# Substitutions in a minibinder against SpoU

The target is the Bacteroidales tRNA/rRNA methyltransferase SpoU.

Target sequence: MPIEKTSILEMNRLTTEEYHSAPKVPLTILLDNVRSMHNVGSIFRTADAFRLEELLLVGITGCPPHPLIHKTAIGAEEAVPWRHLDSAIEFLEQCRAAGRTILALEQTHQSIPLGNQPALDDRGAVLIVGNEVHGISDEVIQYADYCLEIPQYGTKHSLNVSVATGIAIYDLCTPYLEMQHSLT

Starting binder: GPEDLSDEELRAAIDELNDQLWLQSLERGITPDSLAAHEVYERFQNGELSRDEMIALYYQIEAVLAQ

This is the structural model for those sequences.
């Protein structure tokens, strides 16, 4: 039997309005001073694909509307809720008070391989991703319950932040979404 | 000038200028010149610029900031 590509009409994707009203995966992505508008837009598109609850755009992180964000988000920035914060600190303190797991995508002396963190549950989690050059700021990283690394086996020590974020989102969300699907 | 900076110093200077450009864009709105500079900055972030092109980007951002 030949391999047949699925048509766009068969895919049954949510509209923007349906996204707004749908139950969300309780994962927030916090962008800590991400400089590239293309990276911001790519993260929006990934967040949309997994129906995430929110993006937090911290500090100098660019915000919609922006043509260069739209270039990679392709409208996902209209579906995924987001807000800008001057500082992440008050939000992260609220996460701790609410029992939400704080995850940092950063190689540290305390990091564990991606996949070994606690499973995402209904209390939710925050995944912090950092600046393309400096990584996650020193003040913000101190709030992490777990630092997650994607082990590297090639010539480079790191991935582009949007790529790394996509890998982490997939790992965090797939078991949660499969569990939700099996309960329906 | 930027011609006298090491590659590391030049990259840091471009990042700092781009931060200023973004802050200016939030206050004054996006202009054709600021958008063009941001677009070149995205290529810079992807490692696509030569040293001469990085120097040109430095001056391009400075010119927009001076407006």
């Amino acid at each position: 039997m030949p391999i047949e590509k699925t048509s766009i009409l068969e895919m049954n994707r949510l509209t923007t309005e349906e996204y707004h009203s749908a139950p969300k995966v309780p994962l927030t992505i916090l962008l800590d001073n991400v400089r590239s508008m293309h990276n911001v837009g790519s993260i929006f598109r990934t967040a949309d694909a997994f129906r995430l609850e929110e993006l937090l755009l911290v500090g100098i992180t660019g915000c919609p509307p922006h043509p260069l964000i739209h270039k990679t988000a392709i409208g996902a920035e209209e579906a995924v809720p987001w807000r800008h914060l001057d500082s992440a600190i008050e939000f992260l303190e609220q996460c701790r008070a609410a029992g939400r797991t704080i995850l940092a995508l950063e190689q540290t002396h305390q990091s564990i391989p991606l996949g070994n963190q606690p499973a995402l549950d209904d209390r939710g989690a925050v995944l912090i991703v950092g600046n393309e050059v400096h990584g996650i700021s020193d003040e913000v990283i101190q709030y992490a319950d777990y630092c997650l690394e994607i082990p590297q086996y090639g010539t480079k020590h790191s991935l582009n932040v949007s790529v790394a974020t996509g890998i982490a989102i997939y790992d965090l969300c797939t078991p949660y979404l499969e569990m939700q699907h099996s309960l329906t | 000038g930027p011609e006298d900076l090491s590659d590391e110093e030049l990259r840091a200077a471009i990042d700092e200028l781009n931060d200023q450009l973004w802050l200016q864009s939030l206050e004054r709105g996006i202009t054709p010149d600021s958008l063009a500079a941001h677009e070149v900055y995205e290529r810079f972030q992807n490692g696509e610029l030569s040293r001469d092109e990085m120097i040109a980007l430095y001056y391009q951002i400075e010119a927009v900031l001076a407006q």

All structures and binding outcomes here are computed, not measured.

## Isoleucine 30 to tyrosine

The binder's loop residue Ile30 rests against target His66. Is the tyrosine mutant predicted to bind better than the template, the best design so far?

Result: No, it is predicted to be poorer, and the starting design remains the template. No reliable pose emerges; perhaps the ring is too bulky here.

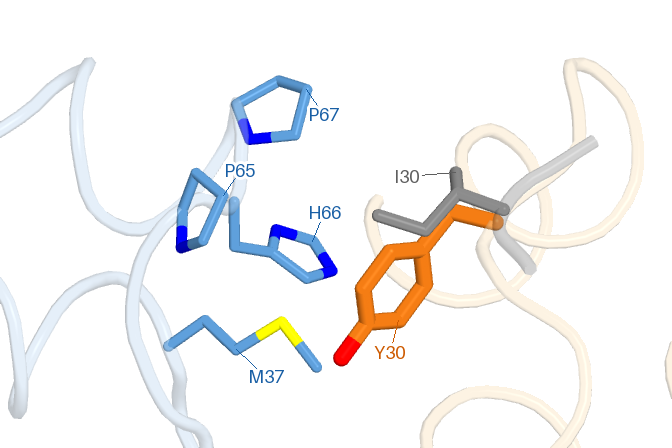
Isoleucine 30 to tyrosine near target Met37, Pro65, His66 and Pro67, with the old side chain gray, the new orange and target residues blue. The close-ups each come from a single predicted structure, whose polar contacts are dashed; the text counts only contacts that most of the models share.

## Tyrosine 41 to asparagine

Tyr41, in the binder's second helix, lies against target Arg35. Should we expect asparagine to boost binding?

Result: No, expect a decline. The mutant's placement is uncertain, but a small amide probably cannot replace the broad surface a ring offers arginine.

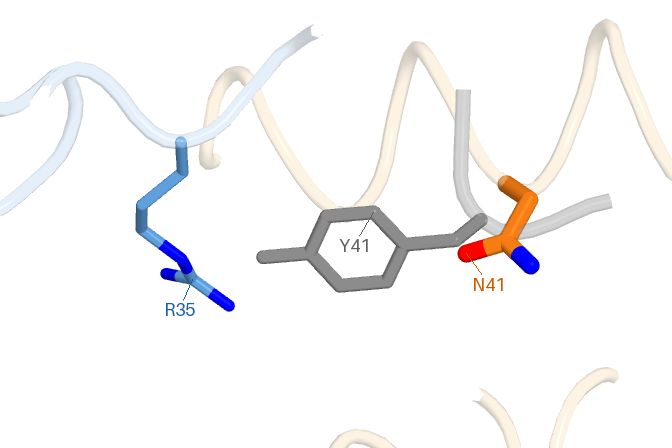
Tyrosine 41 to asparagine near target Arg35.

## Isoleucine 30 to valine

Valine trims one carbon from the binder side chain touching target His66. Is that predicted to be favourable or unfavourable?

Result: Unfavourable, in the model. With no dependable pose, we can only infer that isoleucine's particular shape matters.

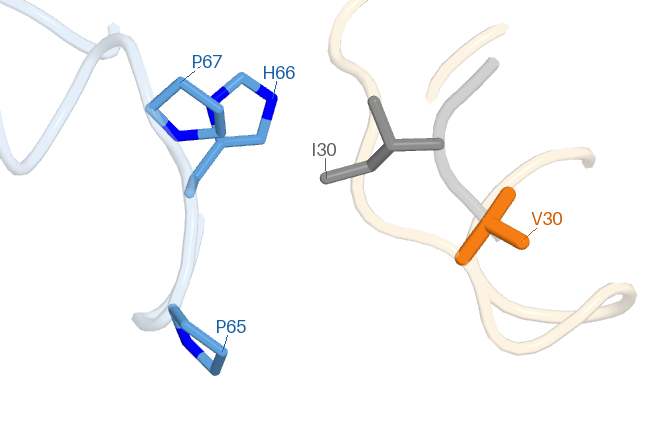
Isoleucine 30 to valine, laid onto the template's pose, with target Pro65, His66 and Pro67.

## Glutamate 39 to aspartate

Glu39, in the binder's second helix, packs against target Leu68. Is the aspartate mutant expected to bind less or more avidly?

Result: Less avidly, by prediction, and without a clear pose. Aspartate keeps the charge but loses a methylene that may help cover the leucine.

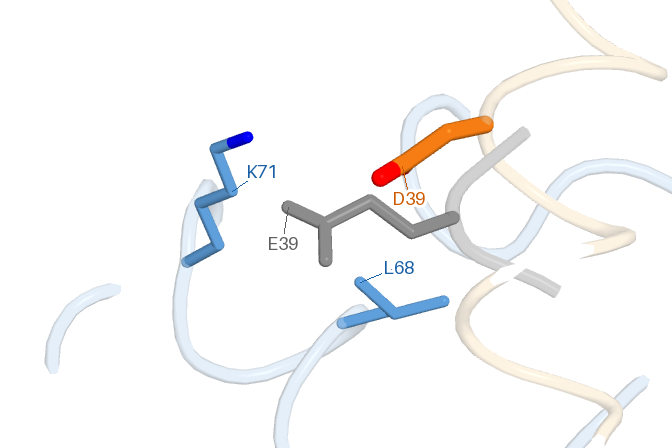
Glutamate 39 to aspartate near target Leu68 and Lys71.

## Glutamate 39 to tyrosine

Tyrosine instead offers target Leu68 a ring in place of the binder's glutamate. Does that make a better predicted binder?

Result: No, a poorer one, and its modelled position is doubtful. This spot may need glutamate's combination of reach, flexibility and charge.

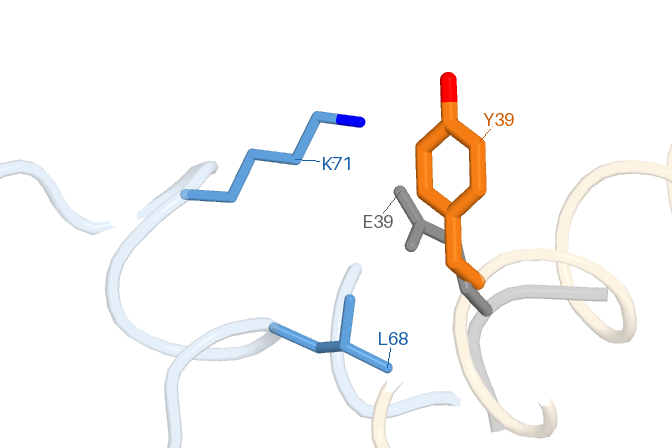
Glutamate 39 to tyrosine near target Leu68 and Lys71.

## Aspartate 15 to glutamate

Asp15, in the binder's first helix, packs against target Arg35 and forms a salt bridge with it. Should we expect a boost from glutamate?

Result: No, a decline is predicted, with no trustworthy pose. The longer chain may misplace the carboxylate.

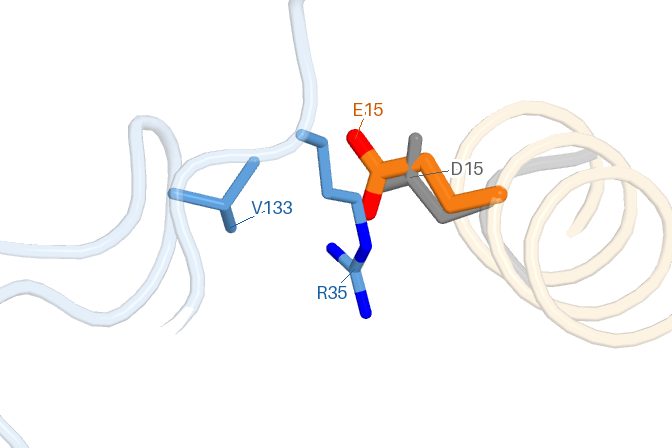
Aspartate 15 to glutamate, laid onto the template's pose, with target Arg35 and Val133.

## Asparagine 46 to aspartate

Asn46, in the binder's second helix, makes no lasting contact with the target. Is aspartate predicted to be favourable or unfavourable?

Result: Strongly favourable in the model, so this mutant becomes the template. Asp46 makes no lasting contact either, but binder Asp19 now packs against target Ile60, and binder Trp22 against target Cys63. The effect seems indirect, and the contacts do not reveal its cause.

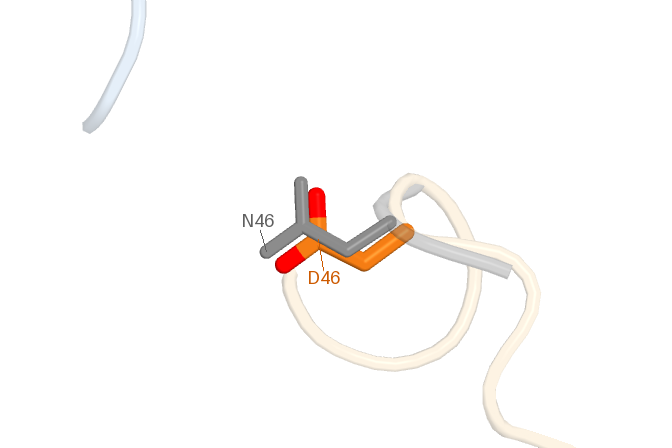
Asparagine 46 to aspartate, with no target residue close enough to draw.

## Isoleucine 30 to valine, with Asp46

Binder Ile30 still touches target His66 in this template. Is a valine mutant expected to bind less or more avidly?

Result: Far less avidly, by prediction, and again the pose is unresolved. Asp46 apparently does not relax the preference for isoleucine.

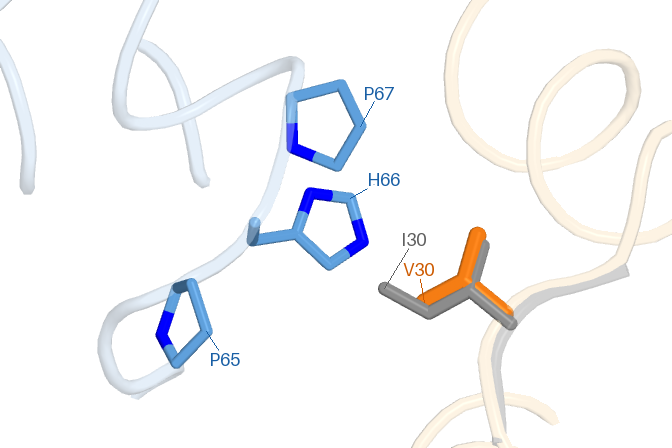
Isoleucine 30 to valine near target Pro65, His66 and Pro67.

## Leucine 26 to arginine

Leu26, in the binder's first helix, has no persistent partner on the target. Is the arginine mutant a better predicted binder?

Result: Yes, it is predicted to be better, and Arg26 joins Asp46 in the template. It hydrogen-bonds to target His84 and the backbone of target Gly59. Its length and donor-rich tip probably let it engage polar groups that leucine cannot.

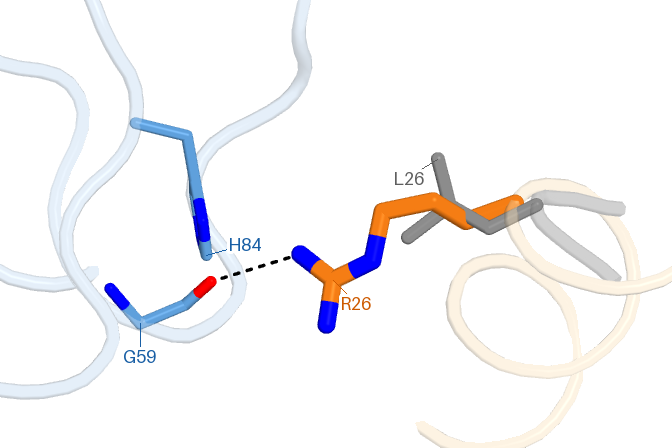
Leucine 26 to arginine near target Gly59 and His84.

## Glutamate 42 to aspartate

Glu42, in the binder's second helix, packs against target Ser36, Met37 and His38, hydrogen-bonding to Ser36 and the Met37 backbone. Should we expect aspartate to boost binding?

Result: No, expect a steep decline. The model finds no convincing pose. Backbone groups at the start of a helix often welcome a carboxylate, and the shorter chain probably falls short of them.

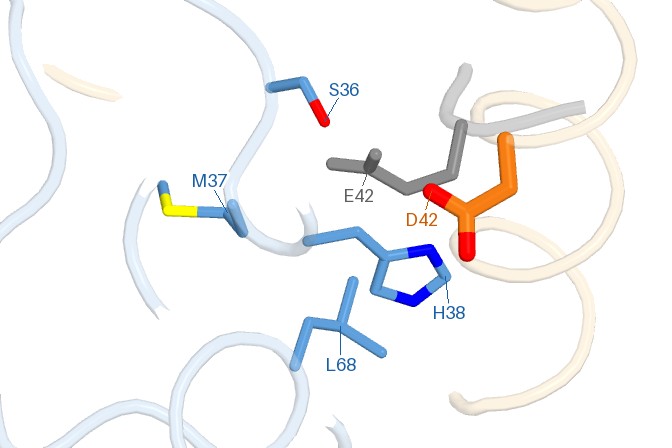
Glutamate 42 to aspartate, laid onto the template's pose, with target Ser36, Met37, His38 and Leu68.

## Isoleucine 30 to proline

Proline puts a rigid ring into the binder's loop, where Ile30 meets target His66. Is the predicted effect favourable or unfavourable?

Result: Very unfavourable, with no settled pose in the model. Proline may distort the loop, though the losses with tyrosine and valine also suggest a close fit to isoleucine.

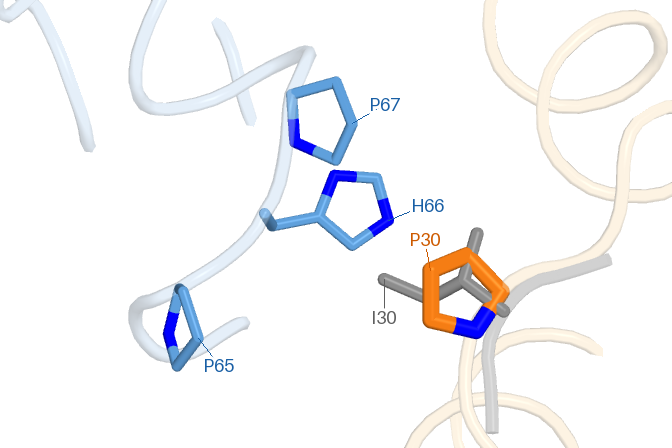
Isoleucine 30 to proline near target Pro65, His66 and Pro67.

## Glutamate 42 to asparagine

Asparagine is shorter than binder Glu42 and brings no charge to its partners, target Ser36, Met37 and His38. Is this mutant expected to bind less or more avidly?

Result: Much less avidly, the prediction says. Asn42 hydrogen-bonds to Ser36 and His38 and packs against His38, but loses Met37 altogether. Since aspartate also fares badly, reach is the likely common problem.

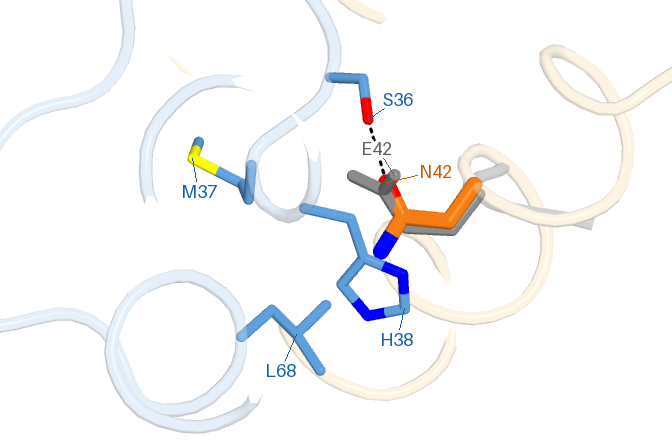
Glutamate 42 to asparagine near target Ser36, Met37, His38 and Leu68.

## Tryptophan 22 to isoleucine

Trp22, in the binder's first helix, covers target Met37, Ile60, Gly62, Cys63 and His66, and hydrogen-bonds to the Ile60 backbone. Is the isoleucine mutant a better predicted binder?

Result: No, it is predicted to be poorer. Ile22 touches only Met37 and Ile60, and binder Asp19 stops packing against target Arg35 and Ile60. Binder Arg26 gains packing with target His84 and a hydrogen bond to the target's Thr61 backbone, which apparently cannot make up for the indole's breadth and hydrogen bond.

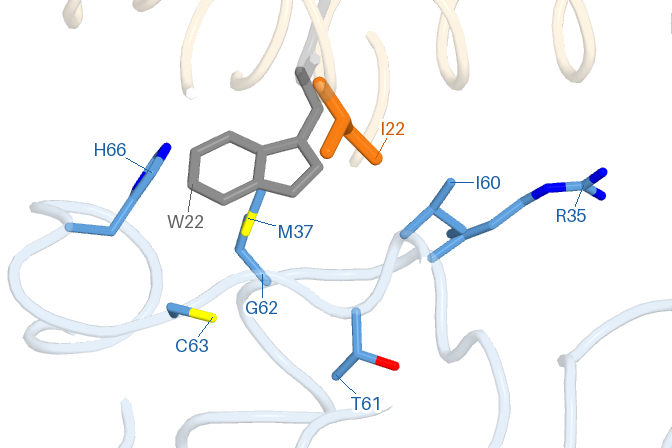
Tryptophan 22 to isoleucine near target Arg35, Met37, Ile60, Thr61, Gly62, Cys63 and His66.

## Aspartate 19 to glutamate

Asp19, in the binder's first helix, lies against target Arg35 and Ile60 and forms a salt bridge with the arginine. Should we expect a boost from glutamate?

Result: No, expect a large decline. Glu19 keeps the salt bridge and the Ile60 contact but no longer packs against Arg35, while binder Leu23 loses touch with Ile60. The extra length may loosen the surrounding fit.

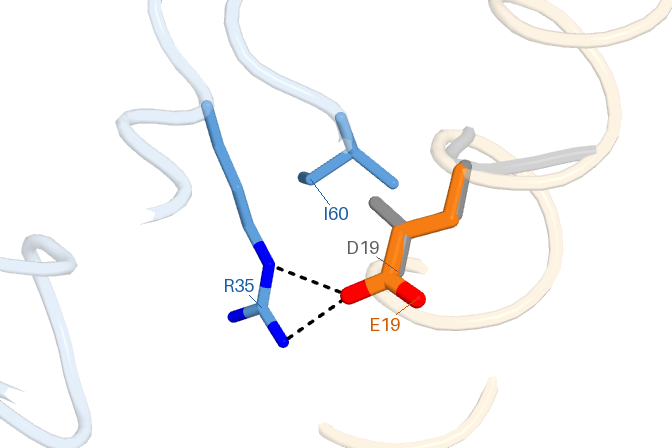
Aspartate 19 to glutamate near target Arg35 and Ile60.

## Histidine 38 to phenylalanine

The binder's own His38, in its second helix, only grazes target His66 and Leu68. Is phenylalanine predicted to be favourable or unfavourable?

Result: Favourable in the model, and the substitution is kept. Phe38 packs against His66, probably because a larger, nonpolar ring fills this space better.

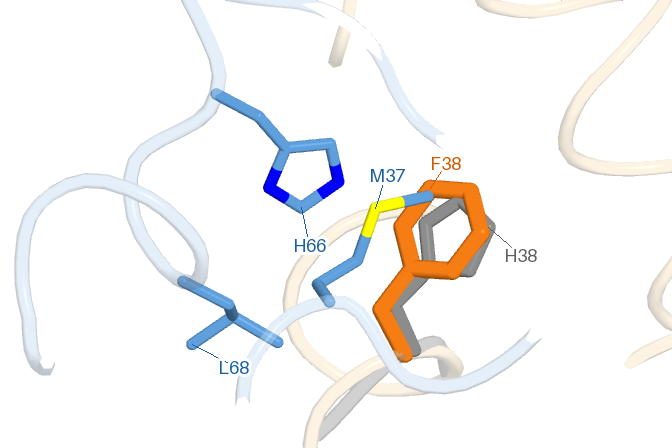
Histidine 38 to phenylalanine near target Met37, His66 and Leu68.

## What this target wants from a binder

The best design combines Arg26, Phe38 and Asp46. It is predicted to bind far better than the starting design, with a confidently modelled interface.

Final binder: GPEDLSDEELRAAIDELNDQLWLQSRERGITPDSLAAFEVYERFQDGELSRDEMIALYYQIEAVLAQ

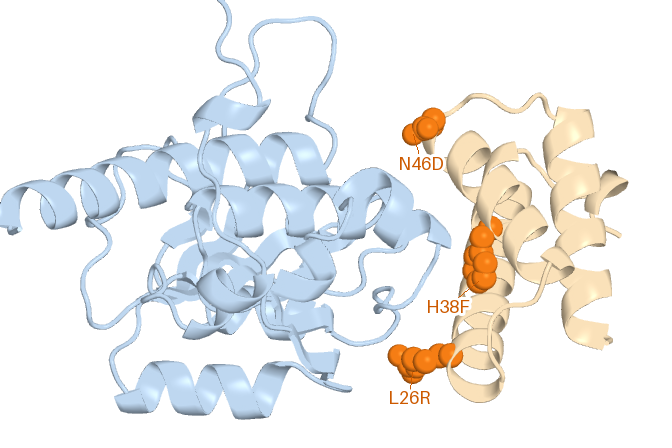
The final complex, with the target pale blue, the binder pale orange and the substituted side chains as orange spheres.

The predictions favour surrounding target Arg35 with short acids at binder positions 15 and 19 and tyrosine at 41. They favour tryptophan at 22 across the target's Ile60 loop, with Ile30 and Phe38 against target His66. Longer side chains suit three binder positions: arginine at 26 for target Gly59 and His84, glutamate at 39 for Leu68, and glutamate at 42 for Ser36 through His38. Binder Leu23 and Leu35 add nonpolar packing but go untested, while Asp46 seems to help indirectly.

The predictions argue against lengthening the aspartates at 15 and 19, shortening the glutamates at 39 and 42, giving up the rings at 22 and 41, or putting tyrosine at 39 or tyrosine, valine or proline at 30. Keeping the charge is not enough when the length changes, and all the predicted gains come at positions that previously made little or no contact.